# Editing a minibinder against a yeast CinA-domain protein

A methionine on one of the target's helices stood out at this site, ringed by greasy side chains from the binder's first and third helices. The target was a CinA C-terminal domain-containing protein from Saccharomycetales, and the binder had 65 residues. All structures and binding outcomes here were predicted, not measured.

Target sequence: MAFPPEDITQIVLEIATILRTRKQTLAVSEAACGGLISAYLVSVPGASDFYIGGKLLYSMKTRLKLSGWSENEINNYMGPSEQVALKLARTTKYELGSTFVLSETGFAGPSTALHLKKKNDDDDDDDDDIKHDNESDGVGTVYIGLSGPNGDSSTNYHTGKSDRNVNMSEFAKLGLQFLLEQLQLQK

Starting binder: QVLSDEEFDRLIRKLLLRYYFALKHGEDPHSMSDEEVEELAKKYSEEELEEIVREMTRFFDDYMV

Structure prediction before any mutation:
Amino acid sequence: MAFPPEDITQIVLEIATILRTRKQTLAVSEAACGGLISAYLVSVPGASDFYIGGKLLYSMKTRLKLSGWSENEINNYMGPSEQVALKLARTTKYELGSTFVLSETGFAGPSTALHLKKKNDDDDDDDDDIKHDNESDGVGTVYIGLSGPNGDSSTNYHTGKSDRNVNMSEFAKLGLQFLLEQLQLQK
Amino acid sequence: QVLSDEEFDRLIRKLLLRYYFALKHGEDPHSMSDEEVEELAKKYSEEELEEIVREMTRFFDDYMV
Repeated sequence: MAFPPEDITQIVLEIATILRTRKQTLAVSEAACGGLISAYLVSVPGASDFYIGGKLLYSMKTRLKLSGWSENEINNYMGPSEQVALKLARTTKYELGSTFVLSETGFAGPSTALHLKKKNDDDDDDDDDIKHDNESDGVGTVYIGLSGPNGDSSTNYHTGKSDRNVNMSEFAKLGLQFLLEQLQLQK
Repeated sequence: QVLSDEEFDRLIRKLLLRYYFALKHGEDPHSMSDEEVEELAKKYSEEELEEIVREMTRFFDDYMV
């Protein structure tokens, strides 16, 4: 099994060529991808020419503690979104000083139903389970942020899949594709 | 980062309980006041609240990444 996959290898080689030619640098803020974006980038020999580092902010507590969130922003946090992706990109760019930061946050799945004990109340017919099986609303969704010298951009993608491993790989590929597209639009 | 570890942990706990109660009632977490969360929490023992916090922590960490 090739690492990276052939299609991703071509994407990261093109990114590397552009960044090296322009003498620009890249950092990454990852969450649902588990570090795959950074791993794909550093697989390019001589990656130190453009890749400087990043953050893997897997748990919610780590993400909110290490990304410069104000008390009000923490109070309003509702999980992955384009606004969160942009926040992660901006704070990482401020901290690391790269030309670009690529960020991601999302729902790799497969979803977990919440099973909590029935509360101590008067309701005779209460269903104790809280279902959050959100395939139509969330699973397979990734939010990508990019902070750069000409401003910030963001997007979202929906894979239509529920397999966690498949989604992790797809999210990393989609994030790198977005970065490449944005680099090709900028001179 | 001006928040102490204790202040930060209090905010996280509040976030988790608010989200849980909103999900349970089919409401937007942003629509719940701190007073609403406190009143709803009174219906639970401390042990039940800690179980809710643990389950919501796992939910956010595994799903809302």

That methionine was the target's Met60. Nearby, the binder's first helix lay along the target's Lys61 to Asn75, and its tail reached Tyr58, Gly106 and Arg164. Every edit was made in the binder and compared with the working design, the best so far.

## Mutant 1

Carrying aspartate 5 to glutamate, lysine 14 to glutamate, tyrosine 44 to tryptophan and aspartate 61 to asparagine, the binder was predicted to bind about as before. Glu5 preserved the salt bridge to target Lys65. Trp44 reached target Lys117 and Lys119, while Asn61 lost a backbone hydrogen bond to target Tyr58. Gains and losses may have cancelled, and the starting design stayed.

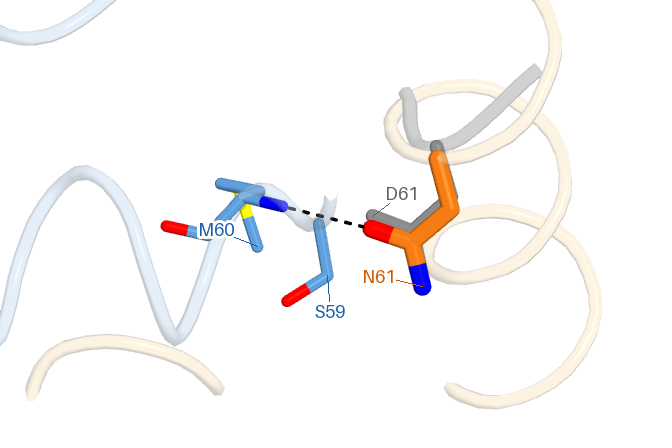
Aspartate 61 to asparagine beside target Ser59 and Met60, with the old side chain gray, the new orange and target residues blue. These views use one predicted model apiece and draw its polar contacts as dashes; the description keeps to bonds found in a majority of the models.

## Mutant 2

With aspartate 5 to tyrosine, aspartate 9 to glycine, glutamate 55 to lysine and valine 65 to alanine, the binder appeared in the model to bind less tightly. Removing both acids erased salt bridges to target Lys65 and Lys61, a plausible cost. Ala65 also lost a backbone hydrogen bond to target Arg63. The edits were dropped.

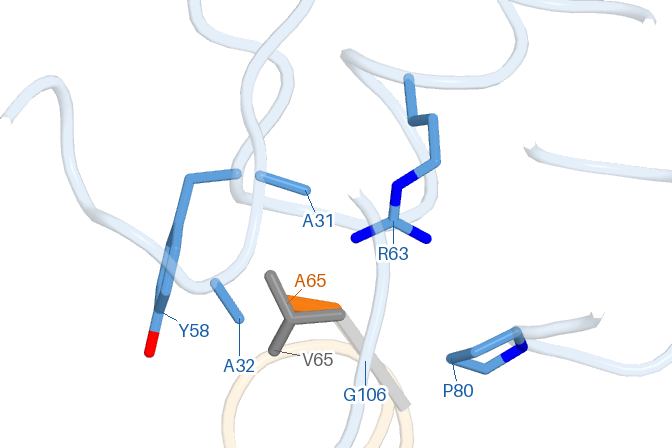
Valine 65 to alanine among target Ala31, Ala32, Tyr58 and Arg63.

## Mutant 3

Relative to the working design, leucine 11 to methionine, isoleucine 12 to valine, aspartate 61 to isoleucine and valine 65 to alanine were predicted to disfavor complex formation. Val12 only grazed target Met60, and Ile61 could not hydrogen-bond to that residue's backbone as aspartate had. Packing on target Tyr77 also loosened. None was kept.

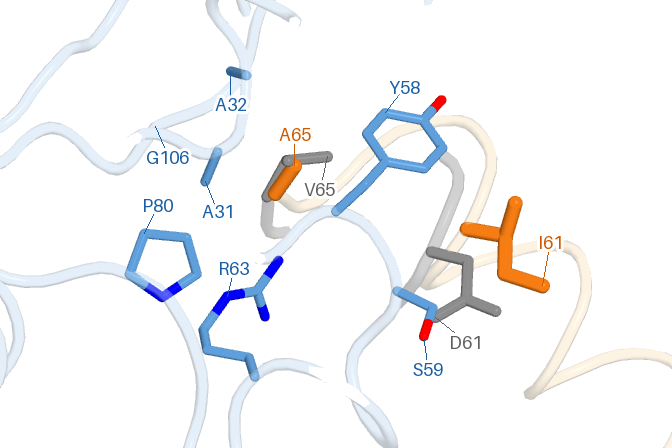
Valine 65 to alanine and aspartate 61 to isoleucine near target Ala32, Tyr58 and Ser59.

## Mutant 4

In silico, leucine 23 to alanine, threonine 57 to leucine, aspartate 62 to glutamate and valine 65 to threonine improved affinity. Glu62 added a salt bridge to target Arg164, probably through its longer reach, and Leu57 found new packing on target Lys61. Thr65, shaped much like valine, preserved the tail's contacts. Credit could not be divided, and all four entered the working design.

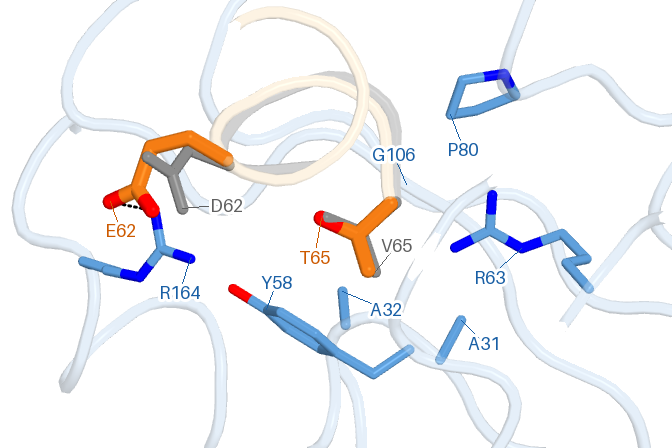
Valine 65 to threonine and aspartate 62 to glutamate near target Tyr58, Gly106 and Arg164.

## Mutant 5

Given leucine 15 to valine, histidine 30 to lysine and aspartate 34 to asparagine, the binder was expected to bind more readily. Val15 stayed on target Met60 and exchanged Tyr77 for Asn75, which Asn34 now brushed. Lys30 kept the contact with target Met78. Binder Ile12 gained target Leu64 and Leu57 gained Met60, suggesting snugger seating. These edits were carried forward.

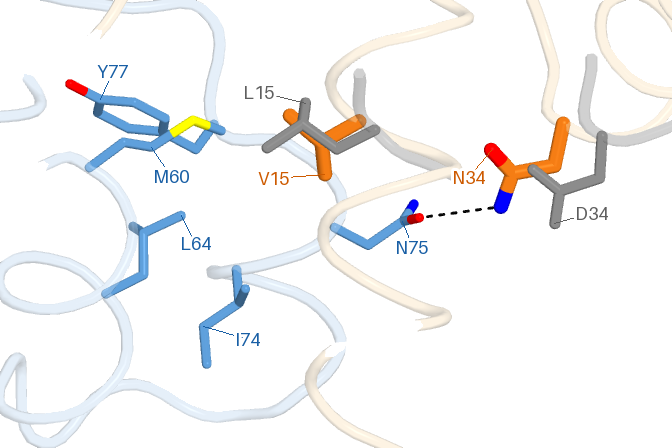
Leucine 15 to valine and aspartate 34 to asparagine near target Met60, Asn75 and Tyr77.

## Mutant 6

With tyrosine 19 to arginine, alanine 23 to valine, phenylalanine 59 to valine and methionine 64 to leucine, modelled binding was looser. Val59 was apparently too small to cover the target loop, keeping Ala113 but losing Thr112 and Leu114. Leu64 lost a backbone hydrogen bond to target Arg63. Despite Arg19's new salt bridge to target Glu135, the mutant was set aside.

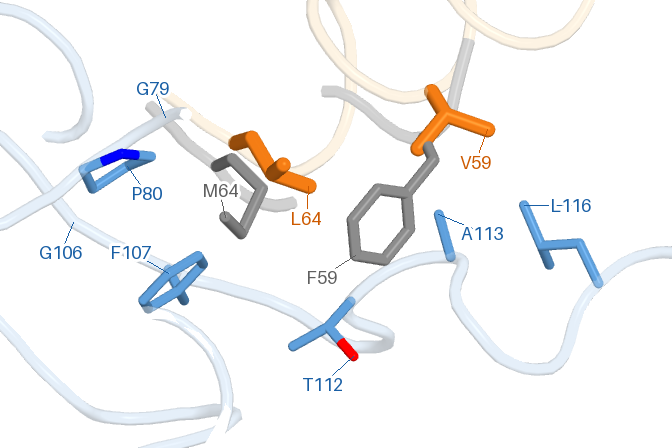
Methionine 64 to leucine and phenylalanine 59 to valine near target Pro80, Phe107, Thr112 and Ala113.

## Mutant 7

Against the working design, arginine 18 to glutamate, aspartate 28 to asparagine, phenylalanine 59 to glutamate and aspartate 61 to asparagine were computed to disfavor the complex. Glu18 gave up arginine's hydrogen bonds to target Asn75. Glu59 bonded to the backbone of target His115 but left Thr112 and Ala113, probably a poor exchange for a ring. Nothing was retained.

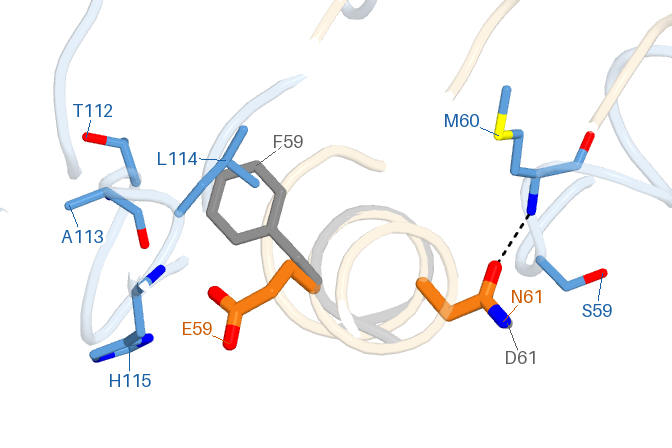
Phenylalanine 59 to glutamate and aspartate 61 to asparagine near target Ser59, Met60, Leu114 and His115.

## Mutant 8

For leucine 11 to tyrosine, glutamate 27 to valine and methionine 64 to phenylalanine, computed affinity declined sharply. Tyr11 hydrogen-bonded to target Glu71 but left Ile74, while Phe64 added target Thr112 and position 27 stayed clear of the interface. The contacts did not explain so large a fall, though rigid rings may have fitted poorly. The edits were discarded.

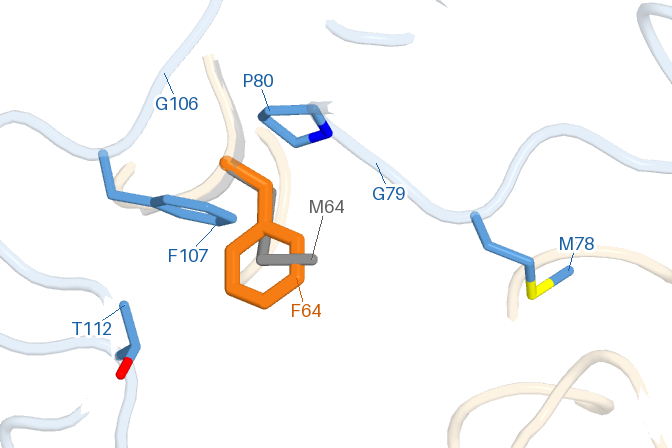
Methionine 64 to phenylalanine near target Pro80, Phe107 and Thr112.

## Mutant 9

Bearing phenylalanine 8 to leucine, arginine 18 to proline, alanine 23 to leucine and methionine 56 to glutamine, the binder was predicted to bind far less readily. Leu8 kept the same partners, but Pro18 lost target Asn75 and Gln56 lost target Leu114. Proline lacks a backbone NH and may also have distorted the first helix. The working design stood.

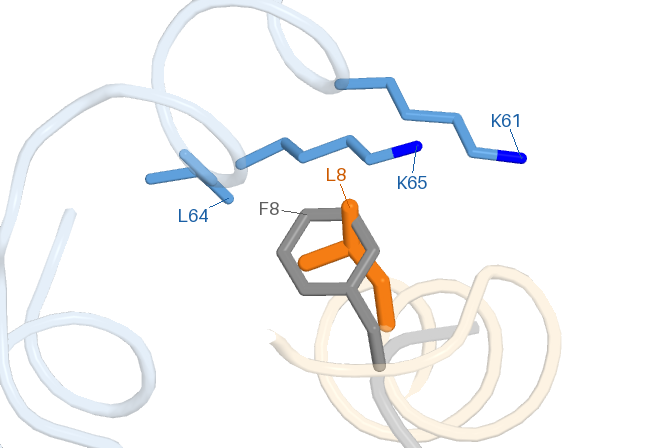
Phenylalanine 8 to leucine against target Lys61, Leu64 and Lys65.

## Mutant 10

With phenylalanine 8 to leucine, leucine 11 to tyrosine, lysine 24 to arginine and glutamate 62 to glutamine, the model indicated weaker binding. Neutral Gln62 kept its backbone hydrogen bond to target Arg164 but lost the salt bridge, a likely contributor. Tyr11 again bonded to target Glu71, and Arg24 settled against target Lys118. The set was dropped.

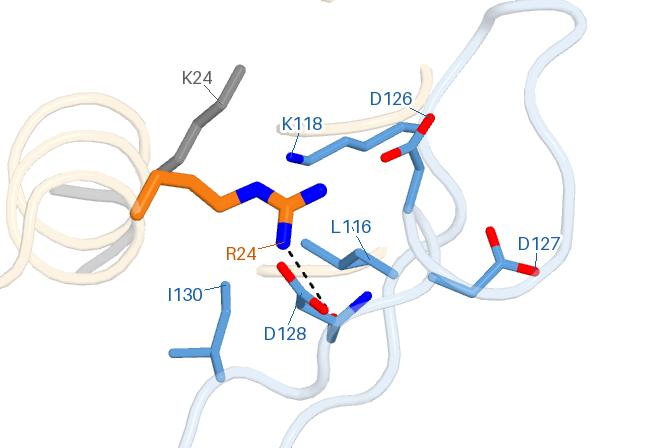
Lysine 24 to arginine near target Lys118, Asp127 and Ile130.

## Mutant 11

Compared with the working design, phenylalanine 8 to asparagine, leucine 11 to histidine, leucine 16 to isoleucine and proline 29 to histidine strongly disfavored the predicted complex. Asn8 hydrogen-bonded to the target backbone at Lys61 and Lys65, and His11 to target Asn75. Those bonds probably could not repay the loss of hydrophobic surface. Ile16 and His29 kept their partners. None was adopted.

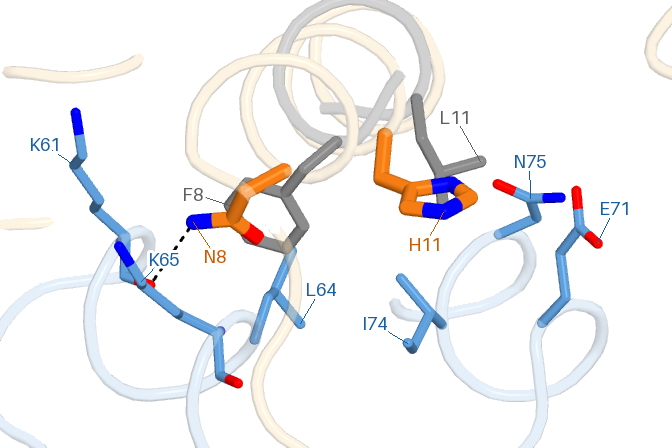
Phenylalanine 8 to asparagine and leucine 11 to histidine near target Lys61, Lys65, Ile74 and Asn75.

## Mutant 12

In silico, glutamate 47 to phenylalanine, phenylalanine 60 to valine and glutamate 62 to leucine lowered affinity greatly. Val60 still touched target Met60 but no longer reached Tyr77, and Leu62 lost both the salt bridge and the hydrogen bond to target Arg164. Either loss could have mattered, whereas Phe47 made no lasting contact. The mutant was discarded.

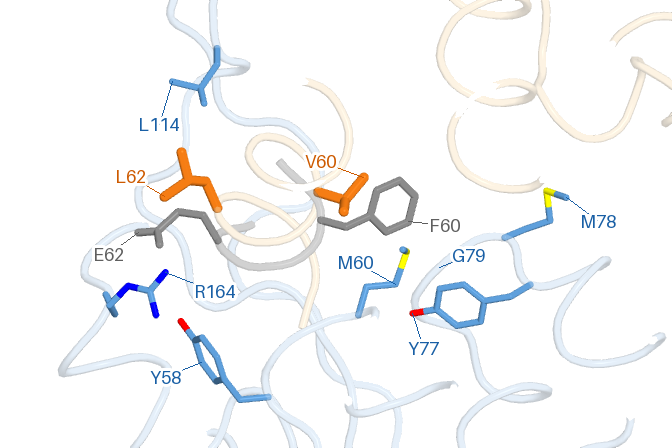
Glutamate 62 to leucine and phenylalanine 60 to valine near target Met60, Tyr77 and Arg164.

## Mutant 13

Carrying glutamine 1 to serine, isoleucine 12 to valine, lysine 14 to methionine and phenylalanine 59 to tyrosine, the binder was predicted to bind more readily. Tyr59 kept a ring on target Thr112 and Leu114 and added a hydrogen bond to the Thr112 backbone, a plausible but unisolated benefit. Val12 shifted to target Lys61, and binder Glu51 gained a salt bridge to target Lys117. This became the working design.

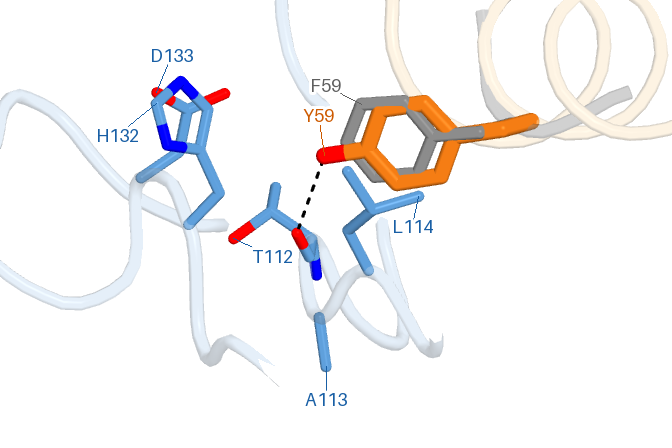
Phenylalanine 59 to tyrosine against target Thr112, Ala113 and Leu114.

## Mutant 14

With leucine 11 to phenylalanine, arginine 18 to glutamate, asparagine 34 to aspartate and glutamate 51 to phenylalanine, modelled binding was much weaker. Phe11 lost target Ile74, and Phe51 gave up the salt bridge to target Lys117. Both hydrogen bonds to target Asn75, from binder positions 18 and 34, disappeared, consistent with carboxylates being unable to donate them. Nothing was kept.

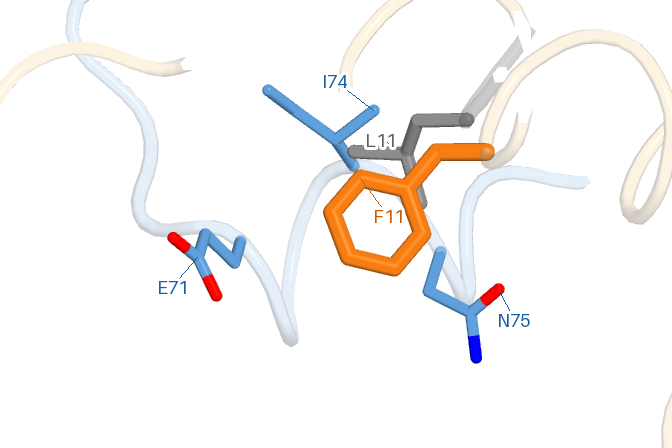
Leucine 11 to phenylalanine beside target Glu71, Ile74 and Asn75.

## Mutant 15

Relative to the working design, alanine 23 to lysine, leucine 57 to isoleucine, tyrosine 59 to leucine and aspartate 61 to histidine were predicted to disfavor binding strongly. Ile57 lost target Met60 and Lys61, Leu59 lost target Thr112, and His61 gave up the hydrogen bonds to target Tyr58 and Met60. Much of the third helix's grip seemed gone, and the edits were dropped.

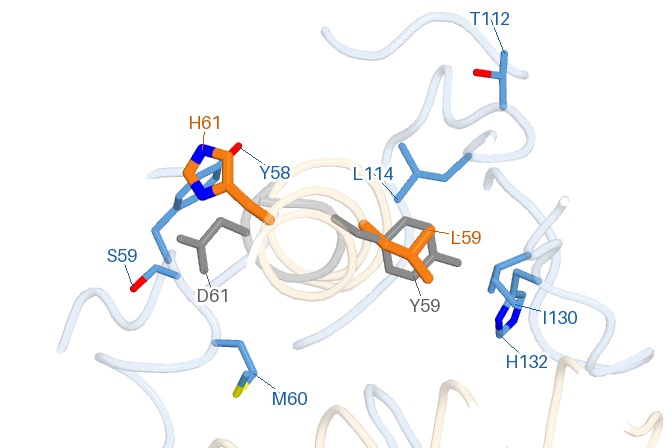
Tyrosine 59 to leucine and aspartate 61 to histidine near target Tyr58, Met60, Thr112 and Leu114.

## Mutant 16

For arginine 18 to histidine, lysine 30 to aspartate, tyrosine 59 to leucine and glutamate 62 to glutamine, computed affinity fell steeply. His18 left target Asn75 for Met78, where Asp30 also sat. Leu59 merely grazed target Leu114, and Gln62 lost its bonds to target Arg164. The binder shifted position, perhaps because several anchors went at once. The working design remained.

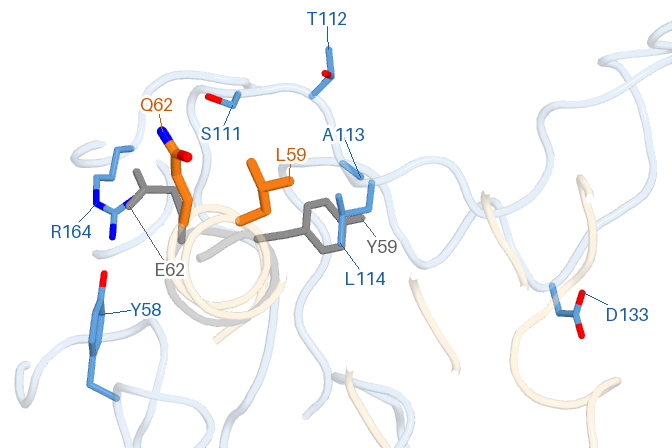
Tyrosine 59 to leucine and glutamate 62 to glutamine near target Thr112, Leu114 and Arg164.

## Mutant 17

Given aspartate 9 to asparagine, phenylalanine 60 to alanine and aspartate 61 to serine, the binder was expected to bind far less readily. Asn9 reduced the salt bridge with target Lys61 to a hydrogen bond, and Ser61 lost target Tyr58. Ala60, like valine before it, fell short of target Tyr77, again suggesting a need for bulk. None was retained.

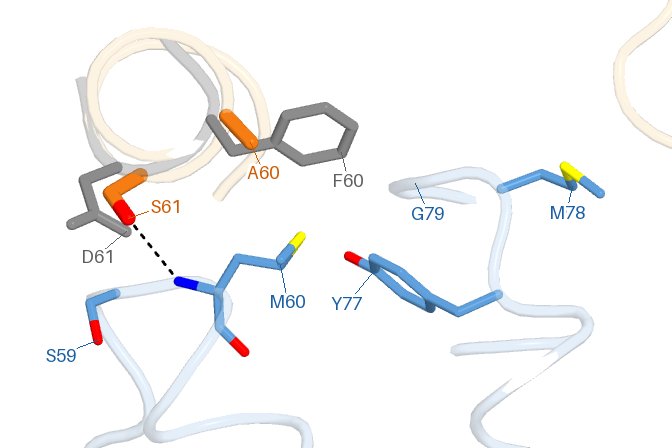
Aspartate 61 to serine and phenylalanine 60 to alanine near target Ser59, Met60 and Tyr77.

## Mutant 18

With phenylalanine 8 to arginine, valine 12 to glutamate, tyrosine 44 to lysine and aspartate 61 to arginine, predicted binding was far weaker. The model could not place the binder reliably, so no new contacts could be read. Charges replacing the hydrophobic residues against target Lys61, Leu64 and Lys65 were a plausible cause. The mutant was discarded.

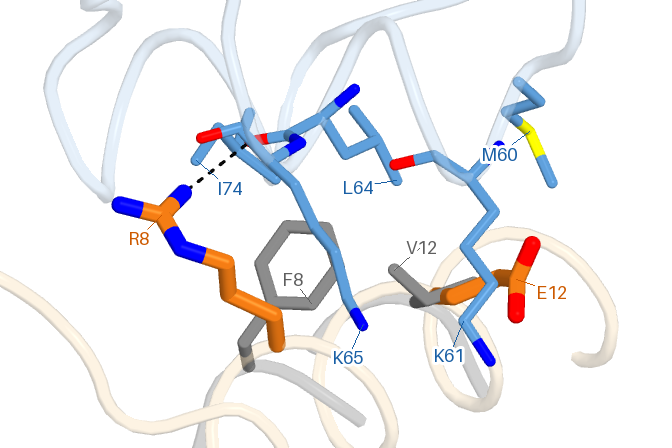
Phenylalanine 8 to arginine and valine 12 to glutamate near target Lys61, Leu64 and Lys65.

## What the predictions favored

The best design was mutant 13, which included the edits of mutants 4 and 5. It was predicted to bind far better than the start, with a confidently modelled interface.

Final binder: SVLSDEEFDRLVRMVLLRYYFAAKHGEDPKSMSNEEVEELAKKYSEEELEEIVREMLRYFDEYMT

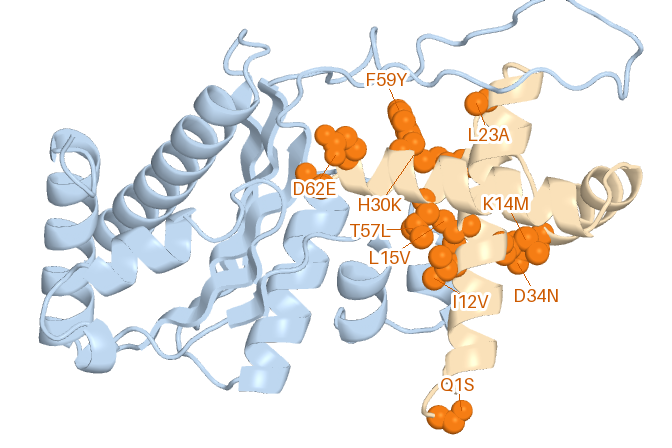
The whole final complex, with the target pale blue, the binder pale orange and side chains differing from the start as orange spheres.

Edits always came in groups, so preferences at single positions remained inferences. The predictions favored a hydrophobic face on the binder: Phe8 and Leu11 along the target's Leu64 to Ile74 stretch, and Val15, Leu16, Leu57 and Phe60 around target Met60, with Phe60 large enough to reach Tyr77. Binder position 59 suited a ring, preferably tyrosine, over target Thr112 and Leu114.

Around this core, they favored binder acids at 5, 9 and 62, facing target Lys65, Lys61 and Arg164, and hydrogen-bond donors at 18 and 34 for target Asn75. Binder Asp61 bonded to the target backbone, Met64 lay on target Pro80 and Phe107, and position 65 suited threonine or valine beside target Tyr58 and Gly106.

The binder changes to avoid were polar side chains at 8, rings at 11, smaller side chains at 59, 60 or 65, proline within the first helix, and loss of the charge at 62.